Tuning a minibinder against a RidA family protein

The target is a RidA family protein from a Candidatus Parcubacteria bacterium.

Target sequence: MPKKEKPEGIVELEMPSQPFSLCVKIGKNFHFSGTVGEVKDGQVVGDLDEQLDAIFSKMLTALAACDLSVEDIYSATILLSGDMSGYGVVNTEWETMFSVTEIKPRRKAYAVAALPFGALVEIEFDAIRQCDGNGCSCHDLKEDAEVHPGD

Starting binder: MTEEEKQEFLEAMAAEIEVVLADMYALFDKVFAGEATIEEVKEMIEILDYYSKLIAENEVLRNDRKHFNYFATISNYKKFFEKFLKKMEAAQ

Predicted complex (target, then binder):
């Protein structure tokens, strides 16, 4: 079974005192912590649109730290504070964020009573290291696994 | 182009793009702080447009994982700054 690992680039993004990892890698899967917008003086900054921009900036930074891009995200969860009234704004921003991808991540969204720091929105996502096409093949073992008698 | 020349090109381009990304991230923070000017945002959009096209139009760059990741990031930030510019101009 693959072991739980912390991506090296994620260590550089973490605050020293936080009681959780920003990302945990298991095999080729990267599991990122839920993210809220920018927090100042214990409160999230901005309206829903501004909070989403900050969340996506943090997601892009975390992906870059793992040598990934939005193309590698396969699953996401969206949490909205209080009700679903912000869902349309989320969908508009989402379409822009994933416009460069061929296959959009699967997703679920729902409302919760509250989020940390009074946030209006929180997003959690998972990514996978995909084959990059540079010699990655499910059949490479046949070409490299040839064993000569008498070796 | 030799494999050594190709690798040197990729490393040089990455170093150049990383400087652009650092400036890009700094401007994003300035927009959130209300400290960015319309001129700074317009200039960044032009810079990001240049680099996104540079990567997309160069076979060596676009087929390299690291540079493809740069392209995706740059494309998303260009769209952020275009949205910011529209909001800033509407407020002026």
């Amino acid at each position: 079974m693959p072991k739980k690992e912390k991506p090296e680039g994620i260590v550089e993004l973490e605050m020293p005192s936080q009681p959780f990892s920003l990302c945990v890698k298991i095999g080729k899967n990267f599991h990122f912590s839920g993210t809220v917008g920018e927090v100042k003086d214990g409160q999230v900054v901005g309206d829903l649109d501004e909070q989403l921009d900050a969340i996506f900036s943090k997601m892009l930074t975390a992906l870059a730290a793992c040598d990934l891009s939005v193309e590698d995200i396969y699953s996401a969860t969206i949490l909205l504070s209080g009700d679903m009234s912000g869902y349309g704004v989320v969908n508009t921003e989402w379409e822009t964020m994933f416009s460069v991808t061929e296959i959009k991540p699967r997703r679920k969204a729902y409302a919760v009573a509250a989020l940390p720091f009074g946030a209006l929105v929180e997003i959690e996502f998972d990514a996978i290291r995909q084959c990059d096409g540079n010699g990655c093949s499910c059949h490479d073992l046949k070409e490299d696994a040839e064993v000569h008698p008498g070796d | 182009m030799t494999e050594e020349e190709k690798q040197e090109f990729l490393e040089a381009m990455a170093a150049e793009i990383e400087v652009v990304l650092a400036d890009m991230y700094a401007l994003f923070d300035k927009v959130f702080a209300g400290e960015a000017t319309i001129e700074e945002v317009k200039e960044m959009i032009e810079i990001l447009d240049y680099y996104s096209k540079l990567i997309a139009e160069n076979e060596v760059l676009r087929n390299d994982r690291k540079h493809f990741n740069y392209f995706a990031t740059i494309s998303n930030y260009k769209k952020f700054f275009e949205k910011f510019l529209k909001k800033m101009e509407a407020a002026q």

All structures and effects here come from a prediction model, not from measurement, and may not reflect real binding.

Problem: The first step is F80→K, at a binder residue that rests against the target's F56 and L60. Is the variant expected to be at least as good as the starting design?

Solution: No, it falls far short, with no reliable bound structure predicted. A charged lysine probably suits this greasy patch poorly.

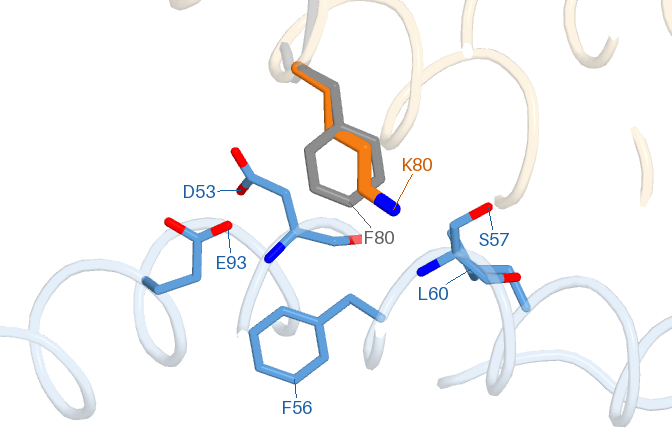
F80→K on the earlier pose near target F56 and L60, with the old side chain gray, the new one orange and target residues blue. Each close-up shows one of several predicted models, with close polar atoms joined by dashes; only those that persist from model to model count as bonds in the text.

Problem: Next come R65→K and Y77→L. The binder's R65 pairs with target D132 and hydrogen-bonds to the Q130 backbone, but sits against the like-charged R129. Its Y77 hydrogen-bonds to target S57 and touches L60. Does the predicted hold change?

Solution: Yes, it loosens. K65 forms a salt bridge with target D72 instead, while L77 keeps L60 but loses S57. This step alone cannot say which substitution is responsible.

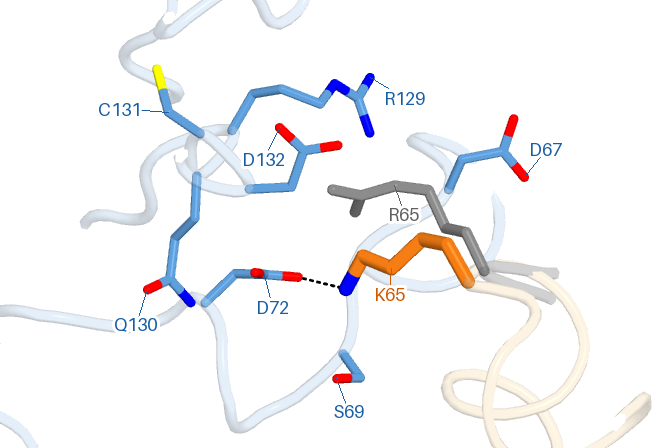
R65→K near target D72, R129 and D132.

Problem: Y77→L now comes with K83→N. Binder K83 forms salt bridges with target D49, D53 and E93. Is this a predicted gain or loss?

Solution: Seemingly a large loss, and the model cannot place the binder reliably. Neutral asparagine cannot form those bridges, though Y77→L may contribute too.

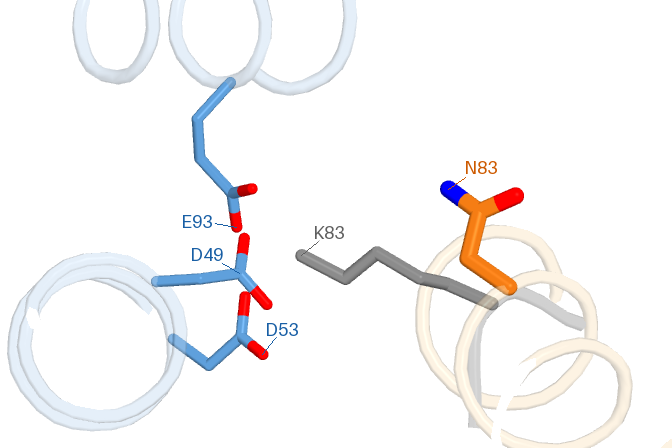
K83→N on the earlier pose, near target D49, D53 and E93.

Problem: Binder A72 only grazes target S69. What consequence does A72→D have for predicted binding?

Solution: It becomes much weaker, with no dependable bound structure. Aspartate may be hard to accommodate in this setting, but alanine's slight contact explains little.

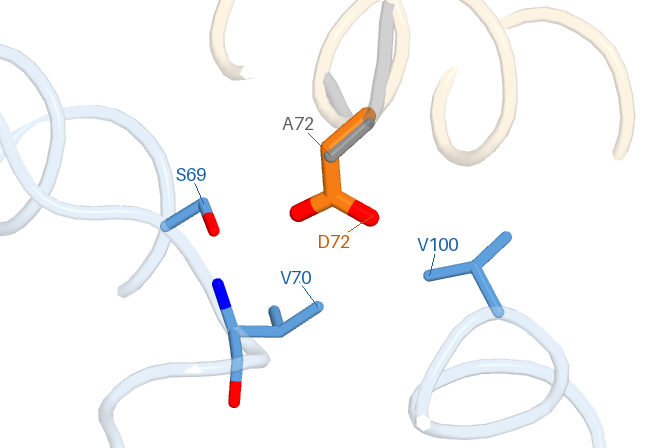
A72→D on the earlier pose, near target S69, V70 and V100.

Problem: This step combines F28→L and N63→M. Binder F28 leans on target S57, while N63 has no consistent contact. Is the variant predicted to bind less well than the best design so far?

Solution: Yes, far less well, and its placement is uncertain. Losing the broad ring over S57 is a plausible cause, but the effects cannot be separated.

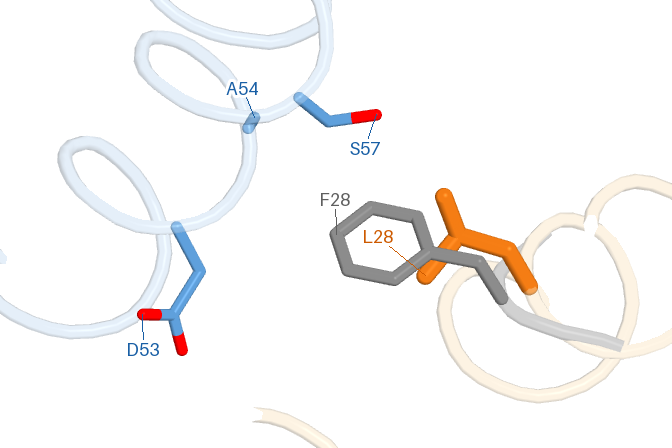
F28→L on the earlier pose, near target A54 and S57.

Problem: Next are N69→Y and Y77→N. Binder N69 hydrogen-bonds to the target's D67 backbone and touches L68 and S69, while Y77 meets S57 and L60. Is this variant expected to equal the best design so far?

Solution: No, it misses by a wide margin and yields no trustworthy complex. Tyrosine may crowd the target's loop, and asparagine may be too small to replace Y77.

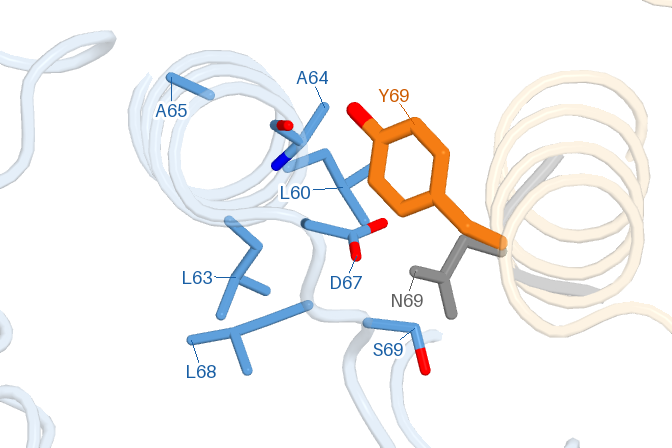
N69→Y on the earlier pose, near target D67, L68 and S69.

Problem: Binder F68 lies against target E71, and F84 just brushes D53. With F68→Y and F84→R, does the modelled binder hold on any differently?

Solution: Not really, so neither is kept. Y68 adds hydrogen bonds to target E71 and the V100 backbone, and R84 skims E50. Exposed hydrogen bonds may simply replace those made with water.

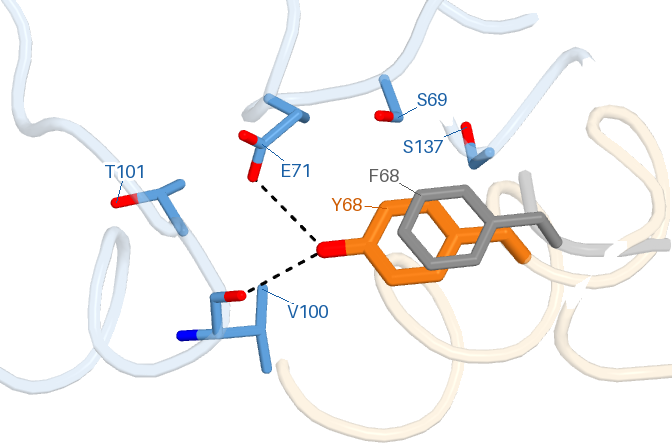
F68→Y near target E71 and V100.

Problem: F84→P changes that same lightly engaged binder residue. Is it a gain or a loss for predicted binding?

Solution: Seemingly a loss. P84 has no lasting target contact, and binder N69 loses touch with target L68. Proline lacks a backbone hydrogen-bond donor and probably disturbs the binder's fourth helix, which carries most of the interface.

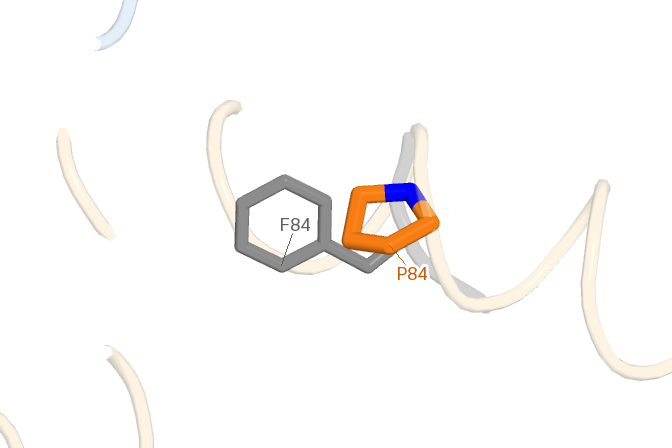
F84→P with the old binder on the new pose and no target residue close enough to draw.

Problem: Binder F32 covers target A54, while K79 touches target T96 and hydrogen-bonds to S99. What do F32→G and K79→R do to predicted binding?

Solution: It weakens greatly, leaving no reliable pose. Glycine removes the ring and tends to destabilize helices, though the bulkier arginine could also matter.

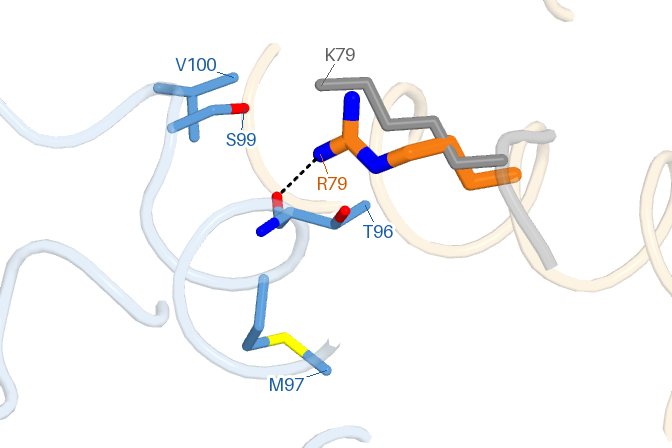
K79→R near target T96 and S99.

Problem: R65→K returns alone, replacing the binder arginine beside target R129, Q130 and D132. Is it predicted to bind less well than the best design so far?

Solution: No, it binds better in the model, and K65 is carried forward. It pairs with target D72, probably also escaping repulsion from R129. This points to Y77→L as the liability in the second step.

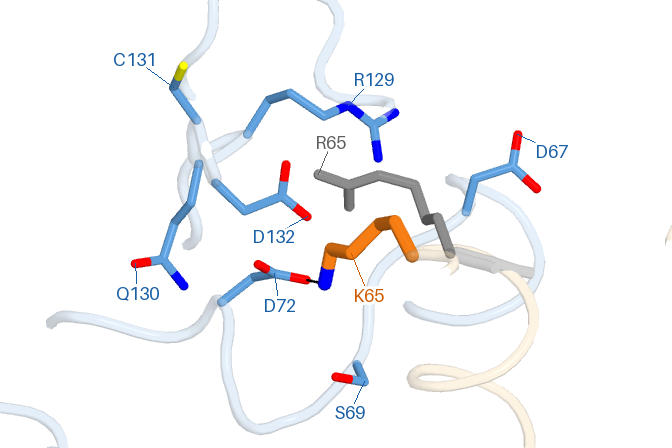
R65→K near target D72, R129 and D132.

Problem: In the updated design, binder F32 contacts target D53 and A54. Is F32→M expected to do at least as well?

Solution: No, it falls far short, and no convincing complex emerges. Methionine is also hydrophobic, so the site likely needs the ring's flat, rigid shape.

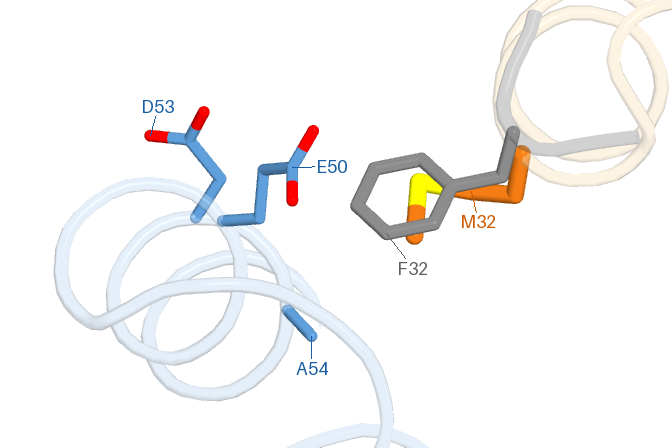
F32→M on the earlier pose, near target E50, D53 and A54.

Problem: F32→M is now paired with S75→T, at a binder serine that lightly touches target V100. Does the predicted hold differ from that of the best design so far?

Solution: Yes, it is much poorer, again without a dependable pose. F32→M was enough for that alone, so we learn little about threonine.

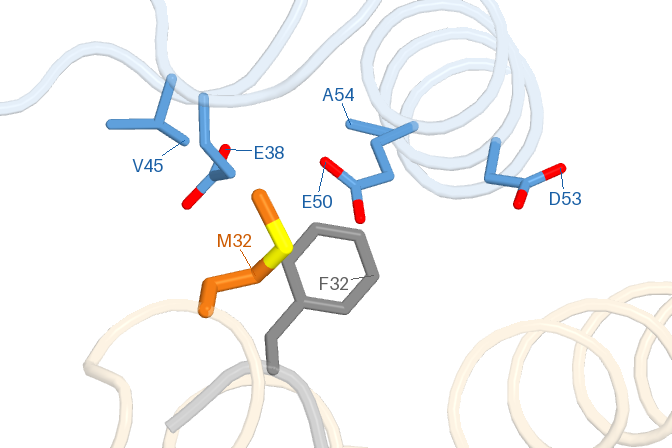
F32→M near target E50, D53 and A54.

Problem: Next are F68→K and N76→W. Binder F68 rests on target E71, while N76 touches target L60 and M97 and hydrogen-bonds to the M97 backbone. Is the pair a predicted gain or loss?

Solution: Seemingly a gain, and both are kept. K68 makes no persistent contact, but W76 spreads across target D53, F56, S57, L60, T96 and M97. Meanwhile, binder F80 loses target F56, and binder N69 loses D67 and L68. Burying a large ring in this mostly hydrophobic patch is the likely benefit, though neither substitution is tested alone.

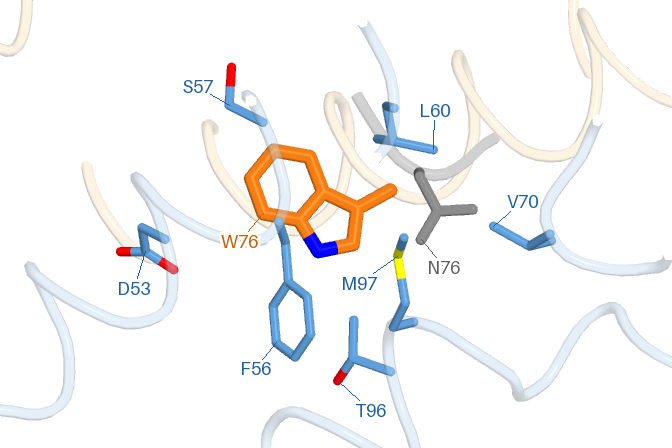
N76→W near target F56, L60, T96 and M97.

Problem: Binder A72 now sits in slight contact with target V70 and V100. What consequence does A72→D have for predicted binding in this design?

Solution: It becomes stronger, and the substitution stays. The binder's new D72 touches target V70 and hydrogen-bonds to its backbone. Binder K65 gains target L68, while N69 trades target S69 for A64 and the L68 backbone. The same substitution fared very badly earlier, so the intervening changes at 65, 68 and 76 presumably create a setting that suits it.

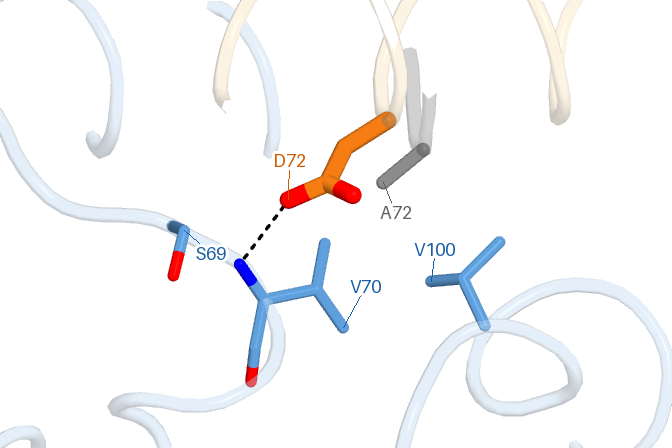
A72→D near target S69, V70 and V100.

Problem: D72→Q and K83→M replace the binder residues that engage target V70 and the D49, D53 and E93 cluster, respectively. Is the variant predicted to bind less well?

Solution: Yes, far less well, with no reliable placement. Methionine cannot form salt bridges, and the longer glutamine may miss the V70 backbone. Either could account for the drop.

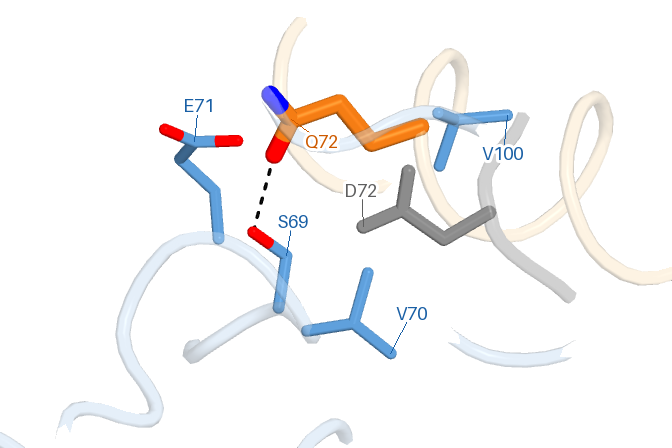
D72→Q near target V70 and V100.

Problem: K83→R changes only the binder residue facing target D49, D53 and E93. Is it expected to match the best design so far?

Solution: No, it falls short. R83 keeps its bridges to D53 and E93 but loses D49. Charge alone seems insufficient, and lysine's compact tip probably fits the cluster better.

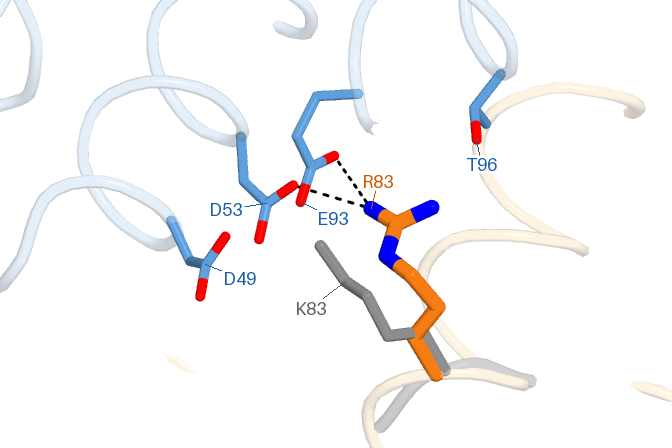
K83→R near target D49, D53 and E93.

Problem: Binder W76 covers the patch around target F56, L60 and M97. With W76→R, does the predicted hold change?

Solution: Yes, it weakens sharply, and the model finds no trustworthy pose. Arginine is large too, but likely pays heavily for burying its charge here.

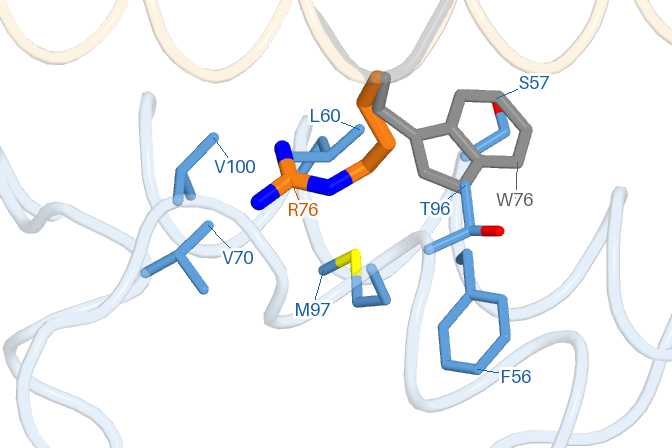
W76→R on the earlier pose, near target F56, L60 and M97.

The best design overall carries R65→K, F68→K, A72→D and N76→W. It has a confidently modelled interface and is predicted to bind far better than the start.

Final binder: MTEEEKQEFLEAMAAEIEVVLADMYALFDKVFAGEATIEEVKEMIEILDYYSKLIAENEVLRNDKKHKNYFDTISWYKKFFEKFLKKMEAAQ

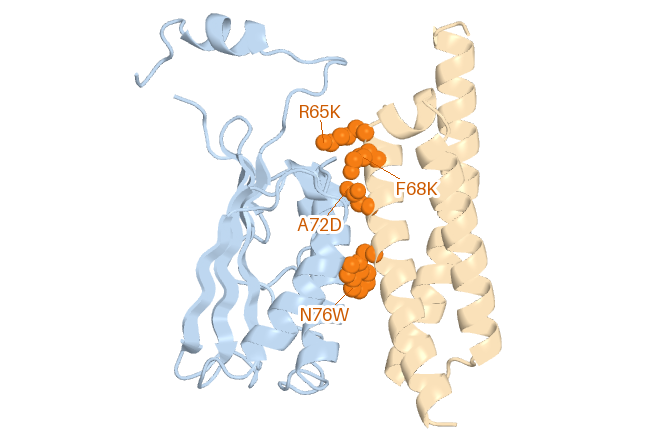
The final complex, with the target pale blue, the binder pale orange and the changed side chains as orange spheres.

The predictions favor a binder whose fourth helix sets a large aromatic, W76, against target F56, L60 and M97, flanked by Y77 hydrogen-bonding to target S57 and by F80. Lysines suit the acidic sites, with binder K83 at target D49, D53 and E93 and binder K65 at target D72. Short polar side chains, the binder's N69 and D72, meet the target backbone at L68 and V70, although that aspartate helps only after the other retained changes. Binder K79 reaches target T96 and S99. On the binder's first helix, the ring of F32 is favored over target A54, and probably that of F28 over S57.

The predictions argue against positive charge at binder positions 76 and 80, arginine at 65 or 83, methionine at 32 and proline at 84. Shrinking Y77 and neutralizing K83 also look costly, though each is tested only alongside other substitutions.